# Tuning an antibody against an XRE-family helix-turn-helix domain

The target was the XRE-family HTH domain of a DNA-binding transcriptional regulator from Actinomycetes.

Target sequence: MPAPTPDLRALGVEVAHQRKERGWSIDRLAEATGVHRKTIIEIEAGRVAARISTLHGIAHALGVPLPDLVAPVCARHPKAVGRPTPLVEK

Starting antibody Fv: VH: QVQLQQSGPRLVRPSQTLSLTCAISGDSITAIHTAWSWIRQSPSRGLEWLGRTEYFGSWLNDYAVSVKSRITVNPDTSRNQFTLQLNSVTPEDTALYYCARGSYSYSDAGRHYWGQGTLVTVSS VL: QSALTQPASVSGSPGQSITISCTGTSSNIGKSKRITWYQQHPDKAPKVLLYYRNRRASGVSSRFSGSKSGNTASLTISGLQAEDQADYHCSSTTGNGEWVFGGGTKLTVL

The predicted pose of the binder on its target:
Amino acid sequence: MPAPTPDLRALGVEVAHQRKERGWSIDRLAEATGVHRKTIIEIEAGRVAARISTLHGIAHALGVPLPDLVAPVCARHPKAVGRPTPLVEK
Amino acid sequence: QVQLQQSGPRLVRPSQTLSLTCAISGDSITAIHTAWSWIRQSPSRGLEWLGRTEYFGSWLNDYAVSVKSRITVNPDTSRNQFTLQLNSVTPEDTALYYCARGSYSYSDAGRHYWGQGTLVTVSS
Amino acid sequence: QSALTQPASVSGSPGQSITISCTGTSSNIGKSKRITWYQQHPDKAPKVLLYYRNRRASGVSSRFSGSKSGNTASLTISGLQAEDQADYHCSSTTGNGEWVFGGGTKLTVL
Repeated sequence: MPAPTPDLRALGVEVAHQRKERGWSIDRLAEATGVHRKTIIEIEAGRVAARISTLHGIAHALGVPLPDLVAPVCARHPKAVGRPTPLVEK
Repeated sequence: QVQLQQSGPRLVRPSQTLSLTCAISGDSITAIHTAWSWIRQSPSRGLEWLGRTEYFGSWLNDYAVSVKSRITVNPDTSRNQFTLQLNSVTPEDTALYYCARGSYSYSDAGRHYWGQGTLVTVSS
Repeated sequence: QSALTQPASVSGSPGQSITISCTGTSSNIGKSKRITWYQQHPDKAPKVLLYYRNRRASGVSSRFSGSKSGNTASLTISGLQAEDQADYHCSSTTGNGEWVFGGGTKLTVL
């Protein structure tokens, strides 16, 4: 079966949200990651599928686990059989 | 282990500037994913975050809207400390003031520390 | 007045489980990853219990756990003990990077 399309808009919303929780501007995140501000704008708008290396750098700069940052790409997909329940979030 | 030691005057007259210092041991003020904050506590307002300083390649300061016009938080890398300066104080600024180390890092378990507290009274 | 709403008091008997709620908005609780819970005994500084919604700080008993549903974060204390009698605070980061606190909850152990 073909895989569902990743939700890049949901990913972009999460990146922007995590950045704003730090009180960071787009320029500050660009400085912290070495990623061009234009690329961050495109990621936050959901207009590009960023490389895993770019997303890892963003997650590191923001102090969040990469899995948590990227989880929204699959949030609207059916859950896989046997997928682990997240640790103690409820 | 990290310790935060506060110092500064305990009585300040209205219209003057409240100044407190927080000295850091066991960690660097330039530690990544770390915010160095001032928080105060009063019976009428509870806990109230005032502002922070953070280093990640450069310094970023953020202040609560309620005090933004009167507050400065300054890091001092050479002494590994940071200060609170709150201008034009009134009796409503009477509170127990804390400095605190907060972590943004998911993996930084147990590195959230508070200073001992300094009760500052603003009174004639 | 507080950006986050907590009950003013809760009570329980030794051995029971109790839950303290912290309710805000989508921007400061619902979507926040940086929800922190504090315990404060009289005349002491607050002590972090949980951070990042549900992670226990070093040395904190597994009797303390955290969860979030919608715009409400919850602290659960199981196996209630006399030393758990204290004030409990929640905090979160707003969508513009400010820390905001709940009004605090006084826990009484009967």

All structures and binding changes described here were computational predictions, not experimental observations.

## Around the target's Glu21 and Arg22

The first candidate was H:His33Asn + H:Tyr104Leu + L:Arg34Phe (H: and L: mark the heavy and light chains, each numbered sequentially; target residues have no prefix). H:His33 had touched His60 and Gly63, and H:Tyr104 had rested on Arg22. L:Arg34 had formed a salt bridge with Glu21 and hydrogen bonds to Gln18 and the Leu62 backbone.

Versus the starting design, predicted binding was far weaker. No reliable pose emerged to explain why, and the start remained the parent, the best design so far.

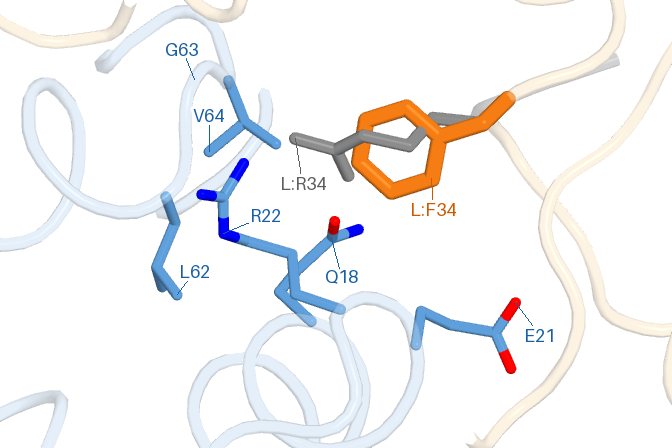
L:Arg34Phe near Gln18, Glu21, Arg22 and Leu62, with the old side chain gray, the new one orange and target residues blue. In every panel, a dashed line is a polar contact in that particular model; the text goes by what most predictions agree on, which may be fewer bonds.

H:Tyr104Leu + L:Thr93Phe changed residues lying against Arg22 and Glu21, respectively. Scoring the pair suggested better binding, and it became the parent. Both new side chains kept the same partners, perhaps fitting better against the hydrocarbon stems of those charged residues, though neither mutation could be credited alone.

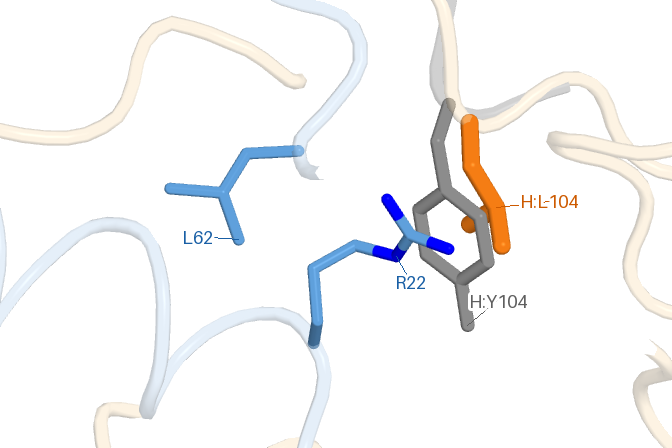
H:Tyr104Leu beside Arg22 and Leu62.

H:Leu104Asp put a negative charge where leucine had touched Arg22. Put simply, the binder was predicted to stick less tightly. Aspartate made no lasting contact, and H:Glu54 lost its hold on Trp24. Nonpolar packing apparently mattered more here than an opposite charge.

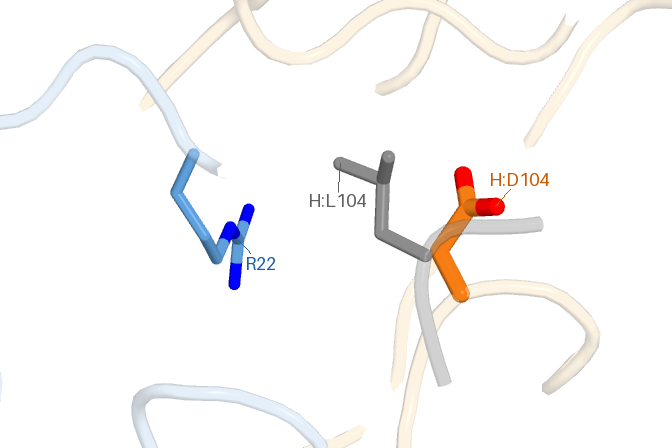
H:Leu104Asp beside Arg22.

## Light-chain loops and the Trp24 patch

L:Asn54Gln lengthened a CDR-L2 residue that had no stable target contact. In its presence, computed binding appeared unaffected. Glutamine found no partner either, and the parent was kept.

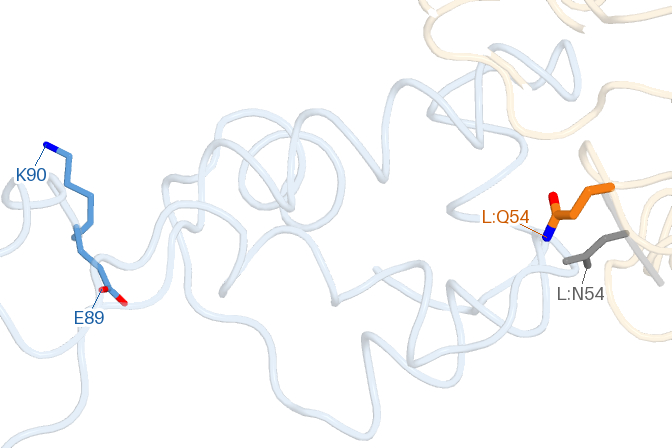
L:Asn54Gln with Glu89 and Lys90.

The binder was next altered by H:Phe56His, at a ring nestled against Trp24, Ala32 and Ala61. Its predicted grip loosened. Histidine still touched both alanines but lost Trp24, and the pose shifted. This hydrophobic patch probably suited the larger, less polar phenylalanine.

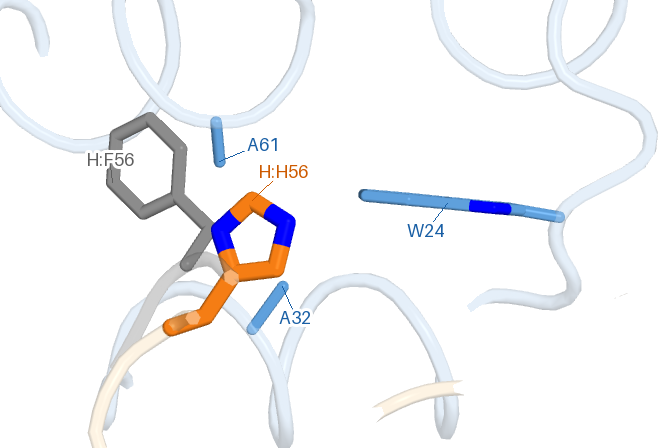
H:Phe56His with Trp24, Ala32 and Ala61, the old binder laid onto the new pose.

L:Asn54Glu introduced a charge at the CDR-L2 position that lacked a partner. According to the structural model, binding was essentially unaffected. Glutamate, like glutamine, did not engage the target and was not carried forward.

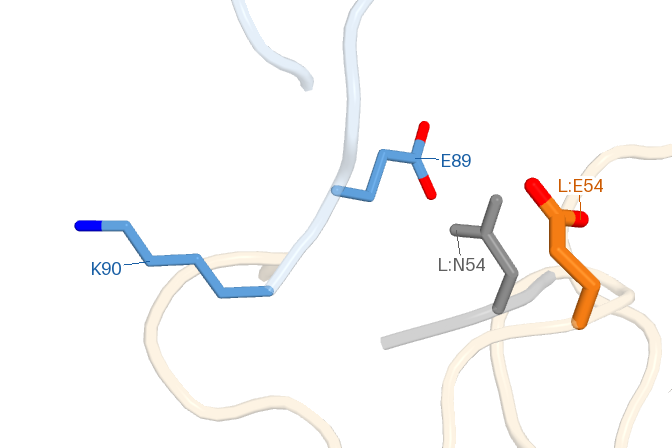
L:Asn54Glu with Glu89 and Lys90.

L:Arg34Tyr replaced the arginine that bonded to Gln18, Glu21 and the Leu62 backbone while lying against the similarly charged Arg22. Against the parent, the prediction was weaker binding. Tyrosine leaned on Glu21 and Arg22 but made none of those bonds, and L:Tyr52 lost Pro65 and Asp68. Although L:Lys33 picked up Gln18 and Glu21, arginine's polar network seemed worth more than relief from charge repulsion.

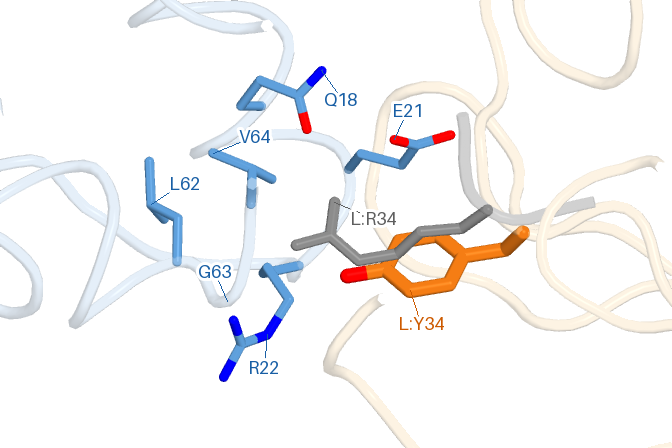
L:Arg34Tyr among Gln18, Glu21, Arg22 and Leu62.

H:Glu54Trp + H:Ser58Tyr + H:Tyr106Phe spanned two heavy-chain loops. H:Glu54 had bonded to Arg22 and Trp24, H:Ser58 to Arg28 and Glu31, and H:Tyr106 had lain along Gly63 to Pro65. Scoring suggested much poorer binding, with no dependable pose. Crowding two polar sites with large rings was a plausible but unconfirmed cause.

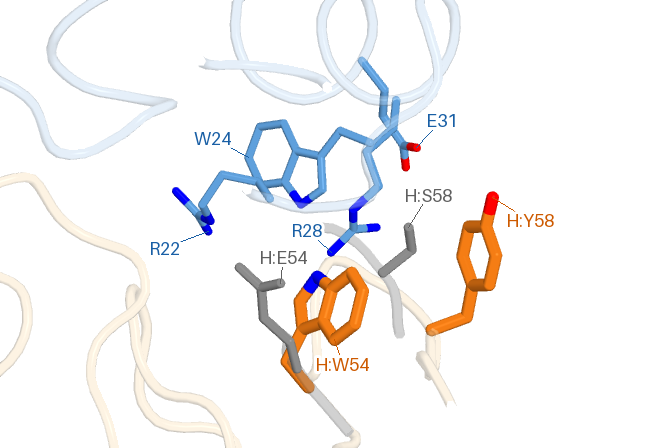
H:Glu54Trp + H:Ser58Tyr laid onto the earlier pose, with Arg22, Trp24, Arg28 and Glu31.

## The CDR3 loops and their polar neighbours

L:Phe93Val shrank the side chain resting on Glu21. In short, the binder was expected to stick more tightly, and this candidate became the parent. Valine kept the contact, while L:Lys33 gained a backbone hydrogen bond to Glu21, L:Tyr52 reached Val64 and L:Arg53 formed a salt bridge with Glu89. The smaller residue may have let the light chain settle closer.

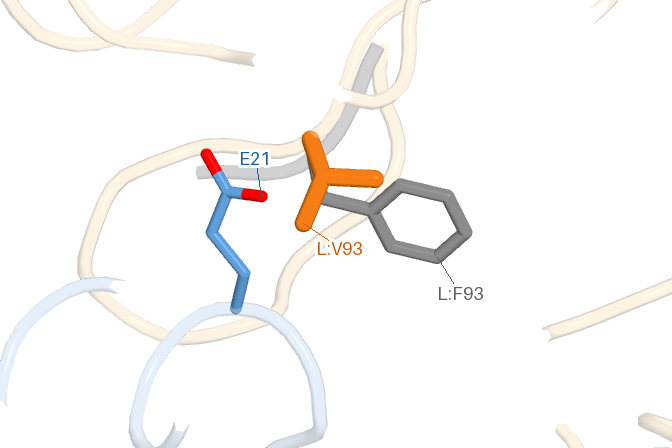
L:Phe93Val beside Glu21.

H:Gly102Leu added a side chain at a CDR-H3 position with no persistent target contact. With it present, modelled binding appeared unchanged, so glycine stayed. Leucine did not engage the target either; elsewhere, a gained contact with Gly63 may have offset losses at Val64 and Glu89.

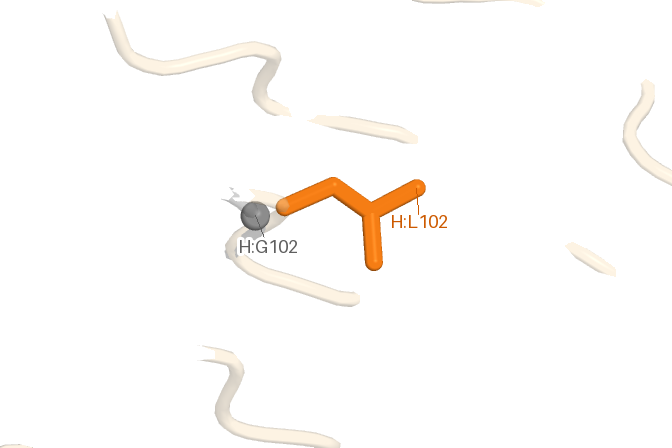
H:Gly102Leu, with no target residue close enough to draw.

H:Arg52Ala + L:Ser32Asp + L:Tyr52Arg altered residues that had hydrogen-bonded to the Arg22 backbone, Glu21 and Asp68, respectively. The binder's predicted grip loosened sharply, and it could not be placed with confidence. Aspartate might have repelled Glu21, but that could not be separated from the other changes.

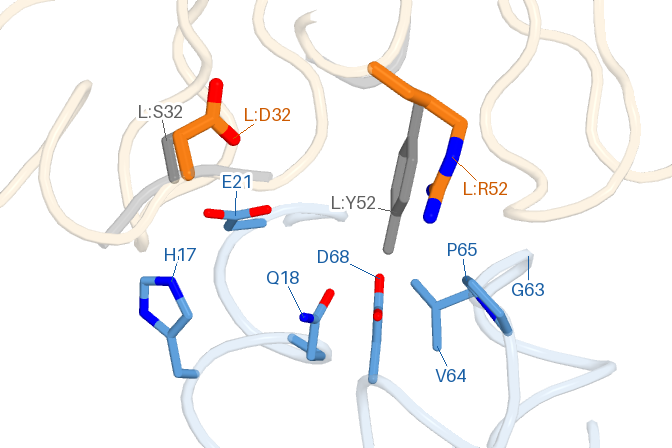
L:Ser32Asp + L:Tyr52Arg laid onto the earlier pose, near Glu21, Val64, Pro65 and Asp68.

H:Leu104Trp enlarged the residue lying against Arg22. According to the model, it decreased binding. Tryptophan still touched Arg22, but L:Arg34 no longer did, gaining a bond to Gln18 instead, and H:Glu54 lost its hydrogen bond to Trp24. The bulky ring probably disturbed its neighbours.

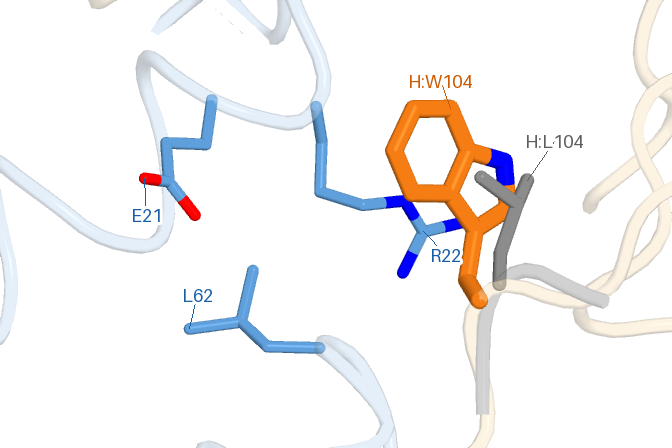
H:Leu104Trp with Glu21, Arg22 and Leu62.

## CDR-H2 and the target's Arg28

In H:Ser58Trp + L:Ser32Asn + L:Tyr52Met, the serines had bonded to Arg28 and Glu21, respectively, and the tyrosine had contacted Val64, Pro65 and Asp68. Compared with the parent, computed binding was far weaker.

In a shifted pose, tryptophan reached the Glu31 backbone, Thr33 and Gly34, asparagine only grazed Glu21, and methionine had no regular partner. The new contacts apparently could not replace the original hydrogen bonds.

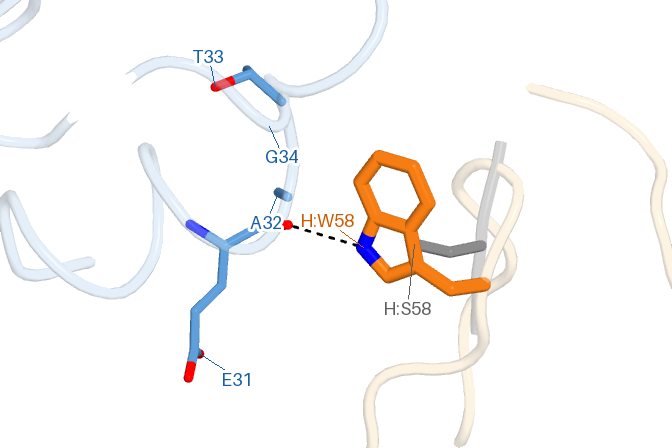
H:Ser58Trp with Glu31, Thr33 and Gly34, the old binder laid onto the new pose.

H:Leu60His + L:Val93Phe + L:Trp99Val changed a leucine lying on Trp24 and Arg28, the valine on Glu21, and a tryptophan without lasting target contact. Scoring suggested much better binding, and all three mutations passed into the new parent.

H:His60 preserved leucine's packing and added a hydrogen bond to the Gly23 backbone. L:Phe93 touched Glu21, L:Val99 stayed unengaged, and H:Ser105 gained contact with Gly63. The histidine bond was an appealing explanation, especially as valine had earlier beaten phenylalanine at L:93, but an indirect contribution from L:Trp99Val remained possible.

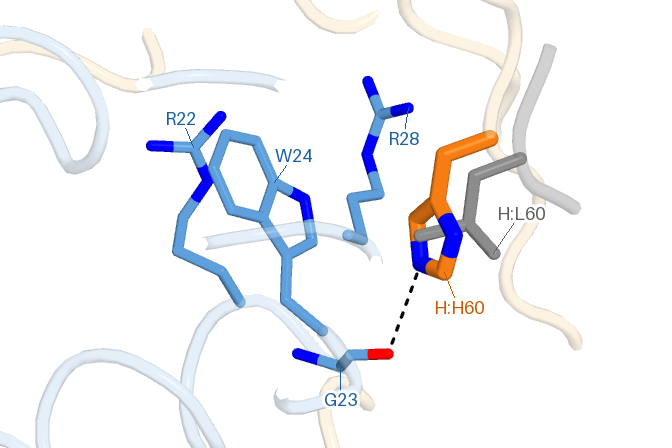
H:Leu60His with Gly23, Trp24 and Arg28.

## Along the target's Glu21 helix and His60–Asp68 stretch

In L:Gly30Ala + L:Phe93Lys + L:Gly95Asn, the first glycine had no steady partner, phenylalanine lay on Glu21, and the second glycine brushed Lys20 and Glu21. With these mutations present, predicted binding appeared greatly diminished.

Lysine touched Glu21 without forming a salt bridge, alanine found no partner, and asparagine skimmed His17 and Lys20. These contacts did not explain so large a drop; the loops may have needed glycine's backbone freedom.

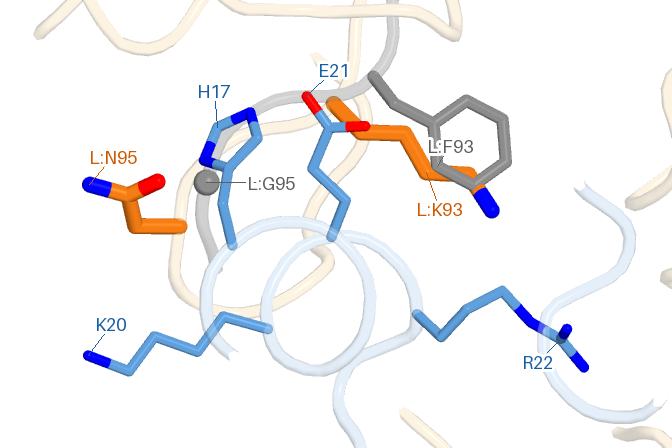
L:Phe93Lys + L:Gly95Asn near His17, Lys20 and Glu21.

H:His33Asn + L:Phe93Thr altered the histidine against the target's His60 and Gly63, and the phenylalanine against Glu21. The modelled grip loosened. Asparagine kept the hydrogen bond to the target's His60 backbone and added one to Arg22, but lost the ring's packing. Threonine still touched Glu21, while L:Ser32 lost its bond there. Reduced packing may have contributed, though neither mutation was tried alone.

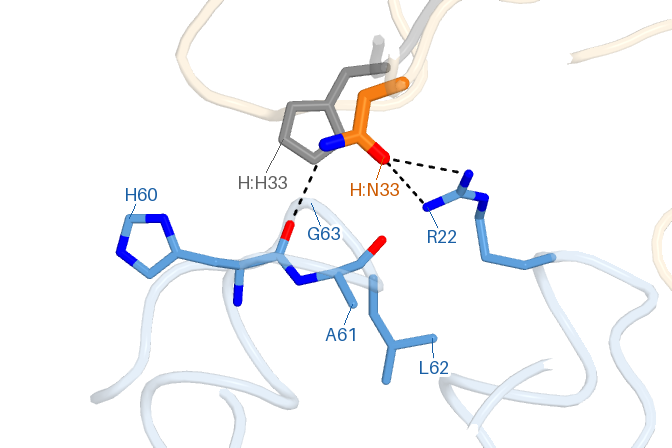
H:His33Asn with the target's Arg22, His60 and Gly63.

L:Lys33Asp + L:Gly95Ile replaced a lysine resting on Asp68 and the glycine brushing Lys20 and Glu21. According to the model, binding stayed about the same, and the parent was retained. Aspartate sat near the like-charged Asp68, and isoleucine only grazed His17, Lys20 and Glu21. Both positions seemed tolerant, arguing against a strict need for glycine at L:95.

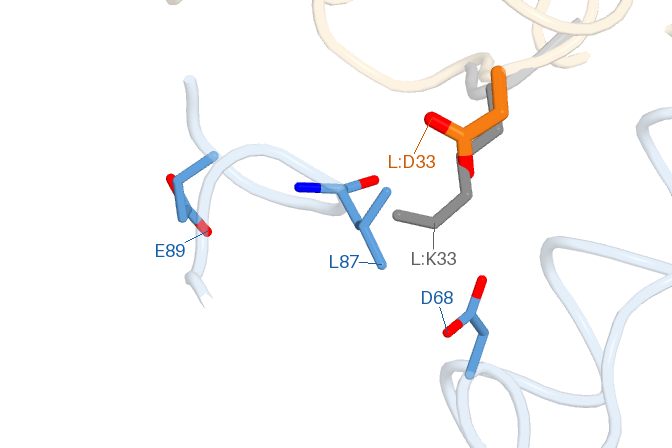
L:Lys33Asp with Asp68, Leu87 and Glu89.

H:Leu104Trp was tried again in the current parent, where leucine still lay on Arg22. Versus that parent, predicted binding was far weaker. Tryptophan kept the Arg22 contact and L:Arg53 gained a salt bridge to Asp68, but H:Glu54 lost its packing against Trp24, and H:Ser105 left Gly63. Again, extra bulk seemed to unsettle the surroundings.

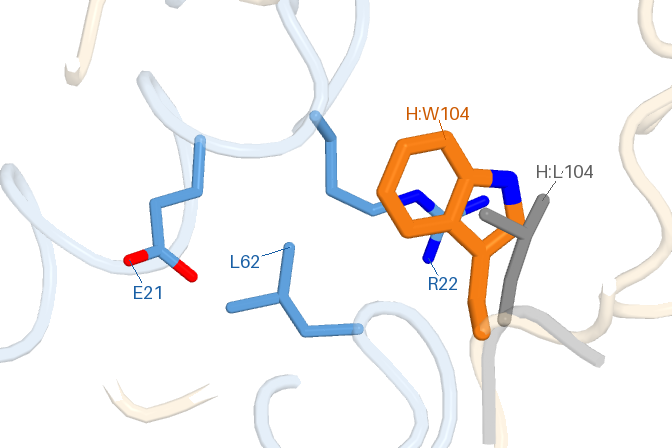
H:Leu104Trp beside Glu21, Arg22 and Leu62.

## The whole interface

The best design carried H:Leu60His + H:Tyr104Leu + L:Thr93Phe + L:Trp99Val. It was predicted to bind far better than the start, with a confidently modelled interface.

Its sequence: VH: QVQLQQSGPRLVRPSQTLSLTCAISGDSITAIHTAWSWIRQSPSRGLEWLGRTEYFGSWHNDYAVSVKSRITVNPDTSRNQFTLQLNSVTPEDTALYYCARGSLSYSDAGRHYWGQGTLVTVSS VL: QSALTQPASVSGSPGQSITISCTGTSSNIGKSKRITWYQQHPDKAPKVLLYYRNRRASGVSSRFSGSKSGNTASLTISGLQAEDQADYHCSSFTGNGEVVFGGGTKLTVL

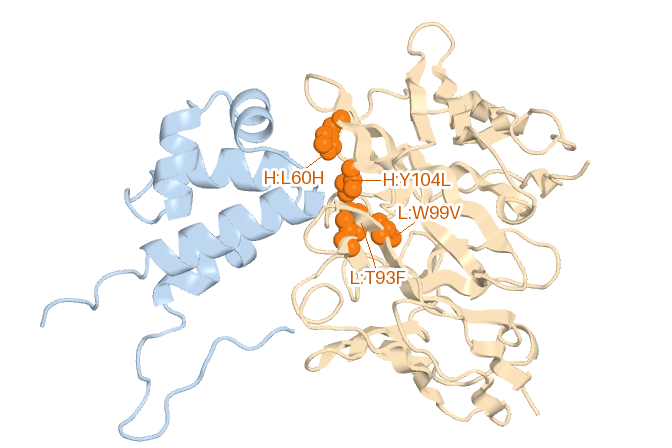
The final complex, with the target pale blue, the binder pale orange and side chains that differ from the start as orange spheres.

Around Glu21 and Arg22, the predictions favored polar bonds flanked by nonpolar packing. L:Arg34 and H:Glu54 supplied the salt bridges, and L:Ser32 and H:Arg52 added hydrogen bonds. Leucine suited H:104, and L:93 did well with a hydrophobic residue, valine beating phenylalanine in the only direct comparison.

At Trp24 and Arg28, they favored a nonpolar ring at H:56, alongside the small, polar H:Ser58 and an H:His60 that both packed and hydrogen-bonded. H:His33, H:Tyr106 and L:Tyr52 covered the target's His60–Asp68 stretch with rings and hydrogen bonds, although they were only changed in combinations.

The predictions argued against aspartate or tryptophan at H:104, histidine at H:56, an aromatic residue at L:34, and replacing several hydrogen-bonding residues at once. Changes at L:54 and H:102, which did not engage the target, offered no predicted gain.